Sequence changes in a nanobody against a DUF6314 domain-containing protein

The nanobody described here covers a largely β-stranded face of a DUF6314 domain-containing protein from Nocardioidaceae, a surface where oily side chains lie among charged ones. The structures and the effects on binding are all model predictions; no experiment has tested them. Residues are numbered sequentially along each chain, so nanobody numbers do not follow the usual antibody schemes.

Target sequence: MGTEPLPTDLLGTWTLTRVVDDHLTGERRDVVGVTTLAVESPDRVRWSEEGTMTWAGRSVPVSRTLYVERAGETWEVTFSDGRPFHPWSVGHRVGHPCGADHYDGLIEVGPEGWSVEWRATGPEKDYVMTTVHSDRRAARRSSD

Starting nanobody, the first working design: EVQLVESGGGLVQAGGSLRLSCVASGITNGLKSMAWYRQPPGNERDWVATIARDKTDYADSVKGRFTVSRDNAKNTLYLQMNSLEPEDTATYYCWDINWFIWGQGTLVTVSS

A model of the two together, with the target as the first chain:
Amino acid sequence: MGTEPLPTDLLGTWTLTRVVDDHLTGERRDVVGVTTLAVESPDRVRWSEEGTMTWAGRSVPVSRTLYVERAGETWEVTFSDGRPFHPWSVGHRVGHPCGADHYDGLIEVGPEGWSVEWRATGPEKDYVMTTVHSDRRAARRSSD
Amino acid sequence: EVQLVESGGGLVQAGGSLRLSCVASGITNGLKSMAWYRQPPGNERDWVATIARDKTDYADSVKGRFTVSRDNAKNTLYLQMNSLEPEDTATYYCWDINWFIWGQGTLVTVSS
């Protein structure tokens, strides 16, 4: 048992703000949108993001879906098809190797919200992505 | 893991055509916002084209010659390149804007 926040402690709808500093293209990209964490089953929380990314005078819609699934005594972040991505491990850096690339993530939780930092390095990528989830709204009723 | 794999690059004569493919794996809700970039030898990675929902957009240097499209059933993004010029020589990368994932690249060489 720990005092580490679980994905079920963060249920609801959050304002999403994200900055991507891309060192290969030299571009900064910004996302504004909404993150929703909702229970799909006792062992599965759906992590949905929707928003708009802007950069260099362009604006495009973006979205993605992750899941946080309980595996025994731990939780694991998975892609929408169930393949593992990384552990849910608040306050501890986690790695995700992918071919010659490496992704290094950090989830932090505080009284006003939570944040995720990803650093990606590899032969063809070099960026830092910082996402802040704030202004929590309670989860809607189970009609989700 | 989510991966993007580009293919279709190669050596082509000026005026020729190539079709690049980018196959996505690990994405189960279809391709949404995607882009192509290219990196000429010794230069920065430049934006080429974007496809988002029903909208496409192109860099001025390729407008009218290149067409981006996708086949969501195959999780594949395409770039049709016509009327190729030596200045189009570059490594071409696909980019998933939603996941911020880049492919490994495919080299296109256009000889005069």

On the target, V20, M53, V60, V62, L66 and M129 supply greasy patches, while D22, E27, R29, R58, R64 and E124 supply charge. F79 to P84 form a loop at one edge. In the starting nanobody, CDR3 covers much of the strand surface through W95, I97, N98, W99 and F100. CDR1 reaches S63 and P61 through K32 and S33, and framework residues Y37 and R45 engage target E27, R29 and E124.

The first variant changes W to Y at position 99 in CDR3. The tryptophan packs against target R64, T65, L66 and F79. The effect of W99Y on binding is predicted to be positive, and the variant becomes the working design. Y99 still packs against R64, L66 and F79, and its side chain now hydrogen-bonds to the backbone of T65. A plausible reason is that tyrosine keeps an aromatic ring while its hydroxyl gains a polar partner.

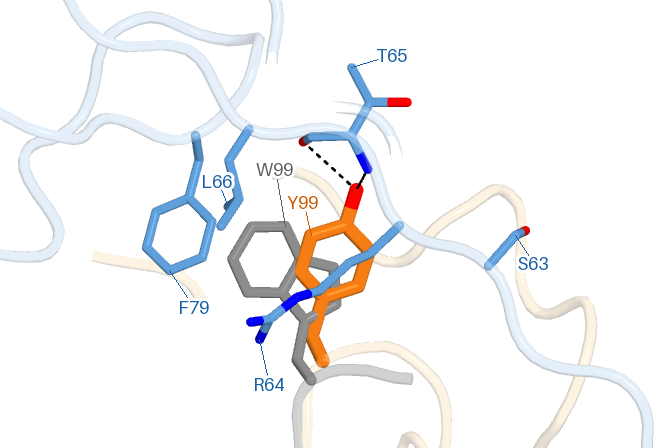
Close-up of W99Y near target S63, R64, T65, L66 and F79, with the old side chain in gray, the new one in orange and the target's residues in blue. Throughout, dashed lines are the polar contacts of just the one model drawn; the discussion ignores those that don't recur across predictions.

The next variant changes G to S at position 26 in CDR1, where the glycine lies close to target D81 and R83 with little real contact. The interaction made by the G26S variant is computed to gain strength over the running best, and the change is carried forward. S26 hydrogen-bonds to R83, probably because serine brings a polar side chain that glycine lacks.

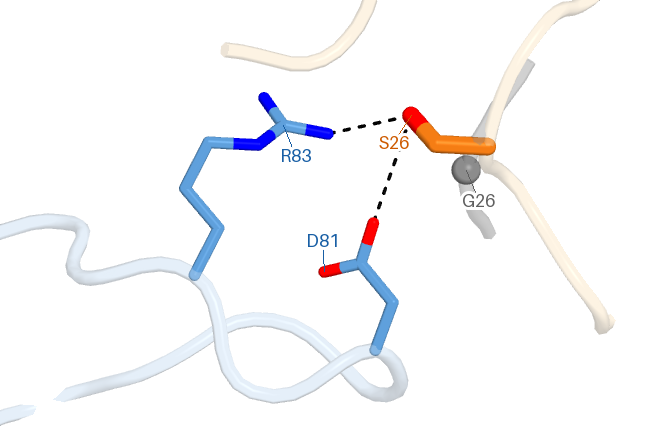
Close-up of G26S beside target D81 and R83.

A CDR1 triple follows: S to Q at position 26, T to L at position 28 and K to Q at position 32. In the working design S26 hydrogen-bonds to target R83, T28 hydrogen-bonds to S80, and K32 sits near S63. Given these changes, the model would expect binding that is greatly diminished, so the working design stands. The complex is not predicted confidently enough to read new contacts. Leucine cannot replace the side-chain hydrogen bond of T28, which may contribute, but the three effects cannot be separated.

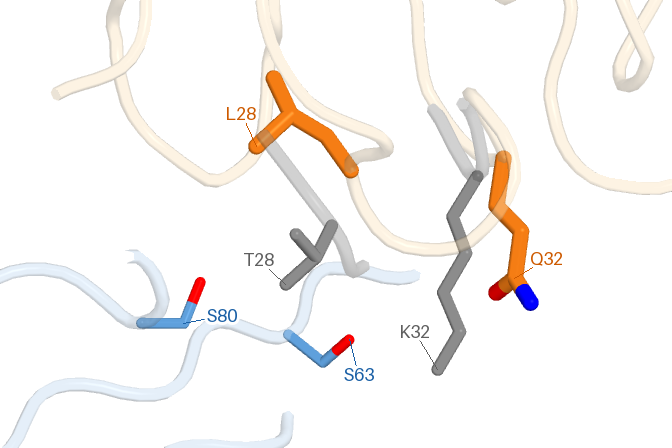
Close-up of K32Q and T28L near target S63 and S80, with the variant laid onto the earlier design's pose.

Another triple combines S to Q at position 26 with N to A at position 98 and F to G at position 100. S26 bonds to target R83; N98 packs against S63 and hydrogen-bonds to its backbone; F100 packs against V20, D22, R29, Y127 and M129. The effect of the triple on binding is predicted to be strongly negative, and it is set aside. No reliable placement emerges. Alanine and glycine remove much of the CDR3 side-chain surface, a likely factor, though no single change can be blamed.

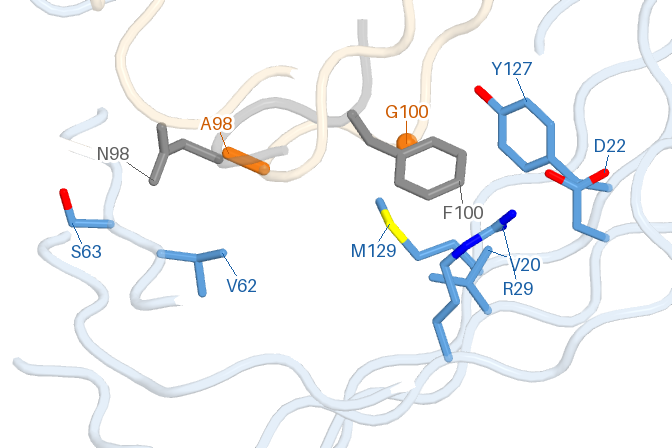
Close-up of F100G and N98A with target V20, D22, R29, V62, S63, Y127 and M129.

The next variant changes N to F at position 29 in CDR1, a residue with no steady contact to the target. The interaction made by the N29F variant is computed to lose strength against the running best, and N29 is retained. F29 finds no steady target contact either, so the contacts do not explain the loss.

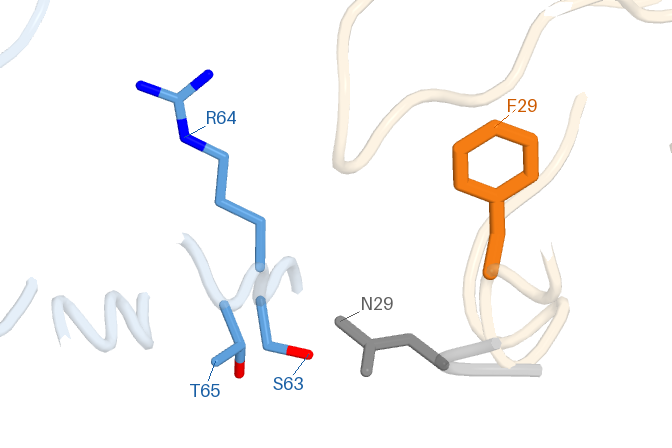
Close-up of N29F with target S63, R64 and T65.

At position 99, Y to F removes only a hydroxyl. Y99 packs against target R64 and F79 and hydrogen-bonds to the backbone of T65. Given Y99F, the model would expect binding that is much diminished; the working design keeps its tyrosine. F99 packs against R64, L66 and F79, but the bond to T65 is gone, as is a backbone hydrogen bond between nanobody R45 and target L24. The missing hydroxyl is the likeliest cause, since the ring still packs.

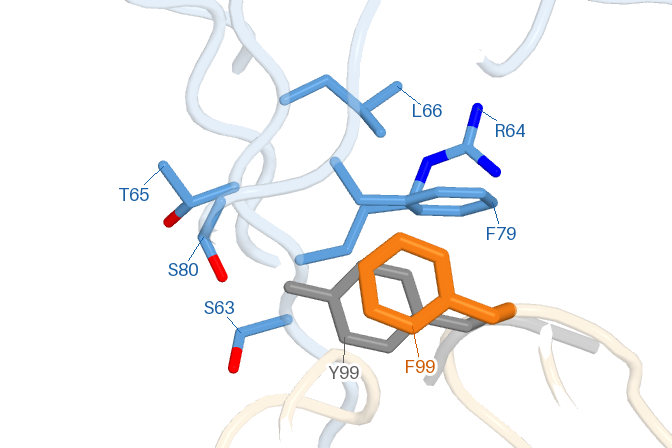
Close-up of Y99F with target S63, R64, T65, L66, F79 and S80.

A further triple makes S to Q at position 26, T to K at position 50 and F to Y at position 100. S26 bonds to target R83, T50 lies near W55 and V60 without firm contact, and F100 packs against V20, D22, R29, Y127 and M129. The effect of the triple on binding is predicted to be strongly negative, and it is not adopted. The nanobody adopts a different pose: Q26 only grazes C98, G99 and A100 of the target, K50 hydrogen-bonds to S63, and Y100 hydrogen-bonds to R18 while packing against R18, V20, V31, M53 and M129. Its backbone also bonds to R29. With the whole pose altered, the contacts do not show which change matters most.

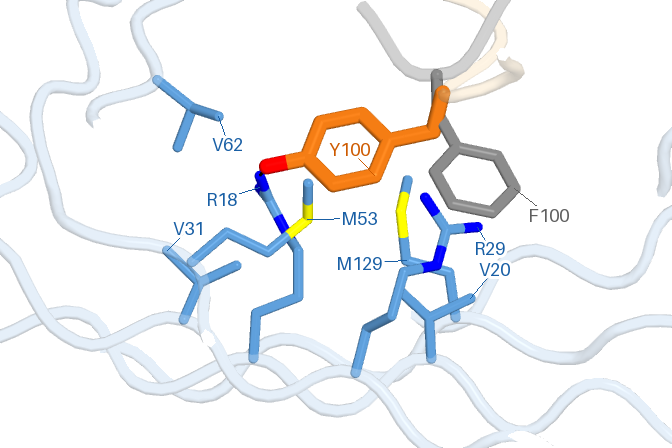
Close-up of F100Y with target R18, V20, R29, V31, M53, V62 and M129.

The next variant joins T to N at position 28, W to E at position 95 and N to D at position 98. T28 hydrogen-bonds to target S80, W95 packs against R29 and W55, and N98 packs against S63 and bonds to its backbone. The interaction made by this variant is computed to gain strength over the running best, and all three changes enter the working design. N28 has no steady contact, D98 keeps both interactions with S63, and E95 forms a salt bridge with R29. That pairing of opposite charges may help, but the gain belongs to the three changes together.

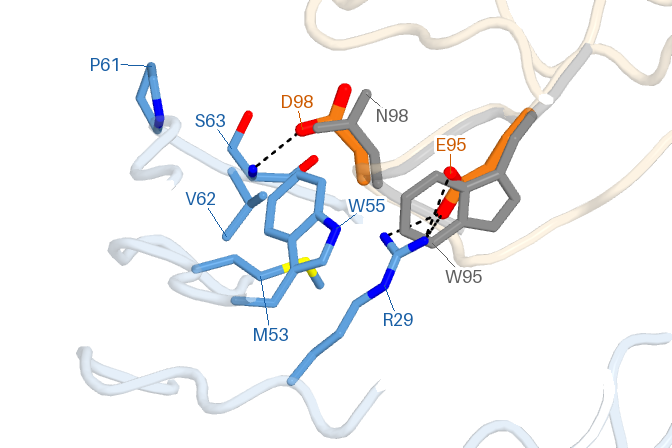
Close-up of N98D and W95E with target R29, M53, W55, P61, V62 and S63.

Another combination changes T to V at position 50, E to D at position 95 and F to L at position 100. T50 lies loosely near target R58 and V60, E95 pairs with R29, and F100 packs against V20, D22, R29, Y127 and M129. Given these changes, the model would expect binding that is greatly diminished, and none is kept. V50 has no steady contact, while D95 retains the salt bridge. L100 packs against R18, V20 and M129, and its backbone bonds to Y127. Elsewhere, nanobody D57 gains a salt bridge with R58, but R45 loses its own with E124. Leucine's lack of an aromatic ring is one possible factor among three changes.

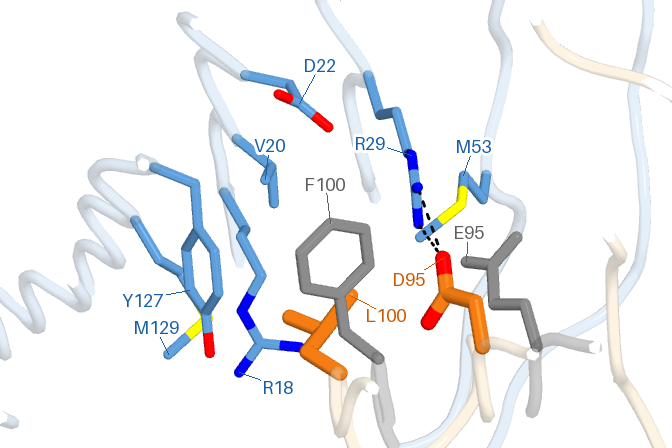
Close-up of F100L and E95D with target R18, V20, D22, R29, M53, Y127 and M129.

The following triple makes S to N at position 33, Y to W at position 99 and F to G at position 100. S33 hydrogen-bonds to the backbone of target P61, Y99 packs against R64 and F79 and bonds to the backbone of T65, and F100 fills its site around V20, D22, R29, Y127 and M129. The effect of the triple on binding is predicted to be strongly negative, leaving the working design in place. The placement is too uncertain for contacts to be read. Glycine leaves the aromatic site at 100 empty, which may contribute, but the changes are not isolated.

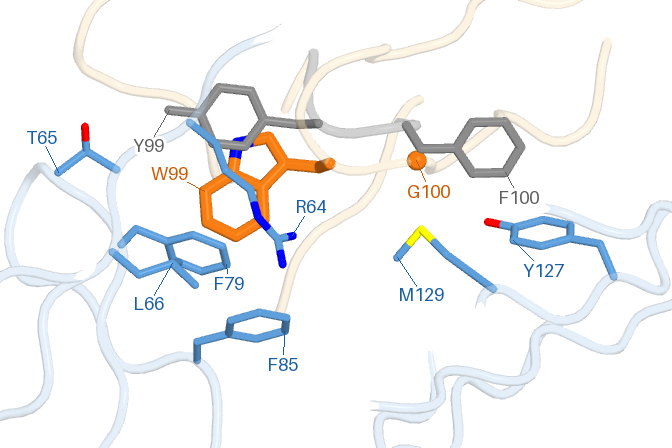
Close-up of Y99W and F100G with target R64, T65, L66, F79, F85, Y127 and M129.

Position 95 is next changed alone, E to G, where the glutamate forms a salt bridge with target R29. The interaction made by the E95G variant is computed to lose much of its strength against the running best, and E95 stays. The model no longer places the nanobody with confidence. Glycine has no charge to offer R29, which is the probable reason.

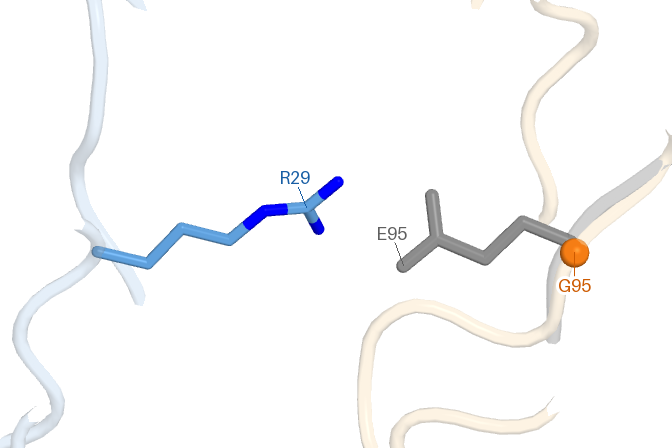
Close-up of E95G at target R29, with the variant laid onto the earlier design's pose.

The next variant returns S to G at position 26. In the current working design S26 only lies near target D81 and R83, without the hydrogen bond seen earlier. Given S26G, the model would expect binding that is essentially unaltered, and the serine is kept. G26 has the same loose proximity, although neighboring I27 loses its packing against F79 and D81. With no firm serine contact to lose, a near-neutral result is reasonable.

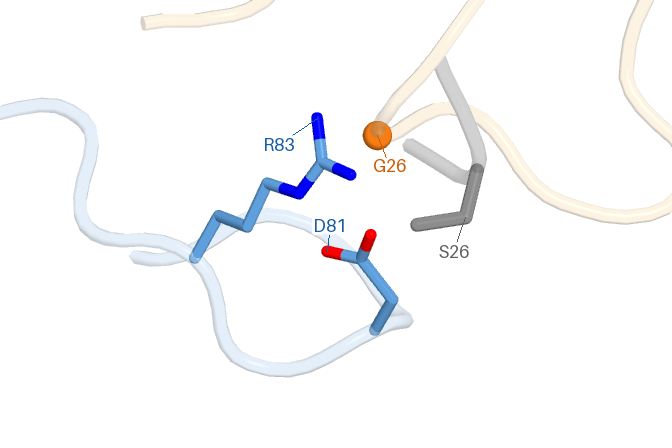
Close-up of S26G near target D81 and R83, with the old binder laid onto the new pose.

At position 99, Y to Q replaces the tyrosine that packs against target R64 and F79 and hydrogen-bonds to the backbone of T65. The effect of Y99Q on binding is predicted to be negative, and the tyrosine remains. Q99 makes only slight contact with F79, and I27 again loses F79 and D81. Glutamine is polar but has no ring, so it probably cannot replace tyrosine's packing.

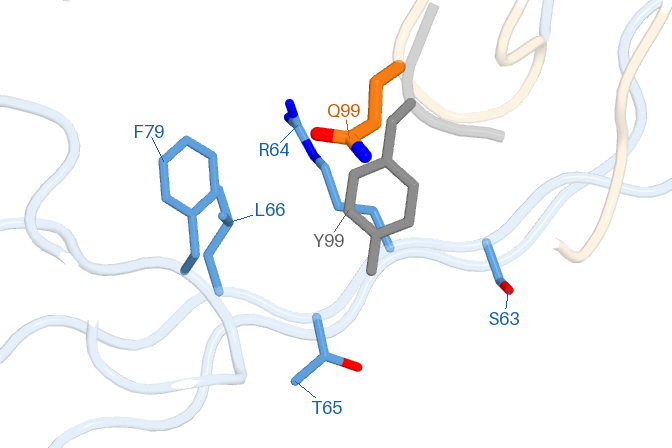
Close-up of Y99Q with target S63, R64, T65, L66 and F79.

Position 100 is then changed alone, F to Q. The phenylalanine packs against target V20, D22, R29, Y127 and M129. The interaction made by the F100Q variant is computed to lose much of its strength against the running best, and F100 is retained. Q100 packs against V20, M53 and M129, with a backbone bond to Y127. R45 exchanges its salt bridge with E124 for a hydrogen bond to that residue's backbone, and I27 loses D81. A polar, non-aromatic side chain likely suits this partly greasy site poorly.

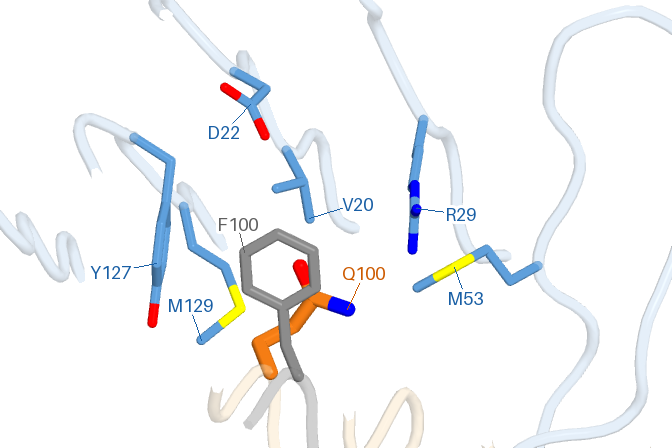
Close-up of F100Q with target V20, D22, R29, M53, Y127 and M129.

Another triple makes I to R at position 27, K to N at position 32 and E to W at position 95. I27 packs against target F79 and D81, K32 hydrogen-bonds to S63, and E95 pairs with R29. Given these changes, the model would expect binding that is greatly diminished, and the working design is unchanged. The pose shifts: R27 merely approaches R83, N32 stays near S63 without a firm bond, and W95 packs against R29 and M53. Contacts from Y37 to W55, R53 to P61 and I97 to V60 also disappear. Loss of the negative charge facing R29 may contribute, but the triple does not isolate it.

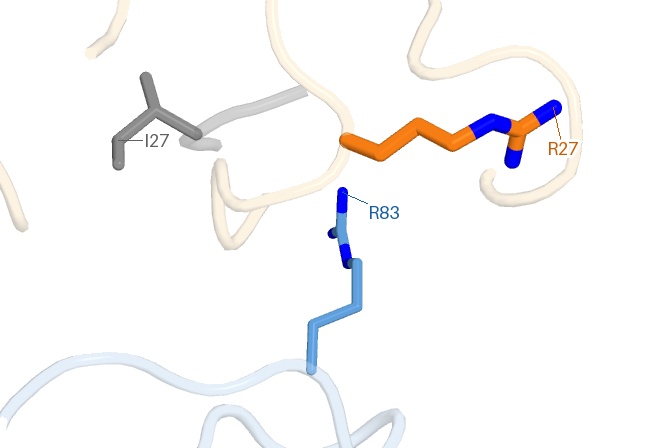
Close-up of I27R near target R83, with the old binder laid onto the new pose.

The best design overall is therefore the one carrying G26S, T28N, W95E, N98D and W99Y, and it is predicted to bind far better than the starting nanobody.

Best design: EVQLVESGGGLVQAGGSLRLSCVASSINNGLKSMAWYRQPPGNERDWVATIARDKTDYADSVKGRFTVSRDNAKNTLYLQMNSLEPEDTATYYCEDIDYFIWGQGTLVTVSS

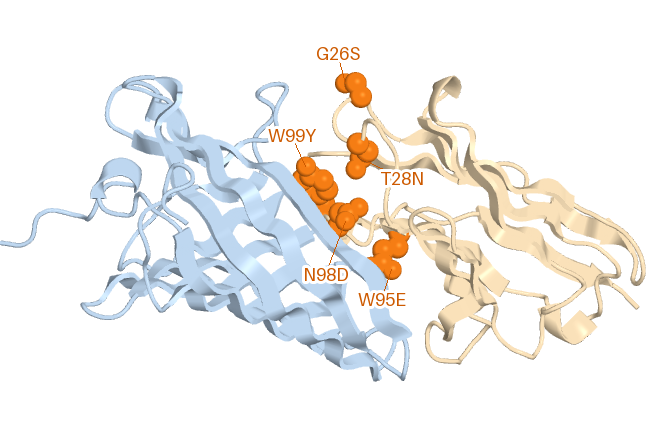
The whole complex, with the target in pale blue, the nanobody in pale orange and the side chains that differ from the start shown as orange spheres.

Taken together, the predictions favor a nanobody that meets this target with three well-matched CDR3 side chains. Position 95 faces target R29 and favors glutamate: removing the acid alone is costly, while aspartate keeps the salt bridge but is tried only alongside other changes. Position 99 favors tyrosine, which combines ring packing on R64 and F79 with a hydrogen bond to the T65 backbone; phenylalanine, glutamine and the original tryptophan all fare worse. Position 100 favors phenylalanine among V20, D22, R29, Y127 and M129. Glutamine alone is costly there, and tyrosine, leucine and glycine appear only in combinations that do badly.

Other positions call for more caution. Aspartate at 98 keeps the contacts with S63, but its own contribution is not isolated, nor is that of asparagine at 28. At 26, serine helps in one setting and matches glycine in another, while glutamine occurs only in poor combinations. At 29, asparagine is preferred to phenylalanine for reasons the contacts do not reveal. I27, K32 and S33 also touch the target, but their changes are never tested alone; Y37 and R45 make polar contacts with it and are never varied. The predictions therefore favor keeping these residues, and avoiding the loss of the acid at 95, the tyrosine hydroxyl at 99 or the aromatic ring at 100.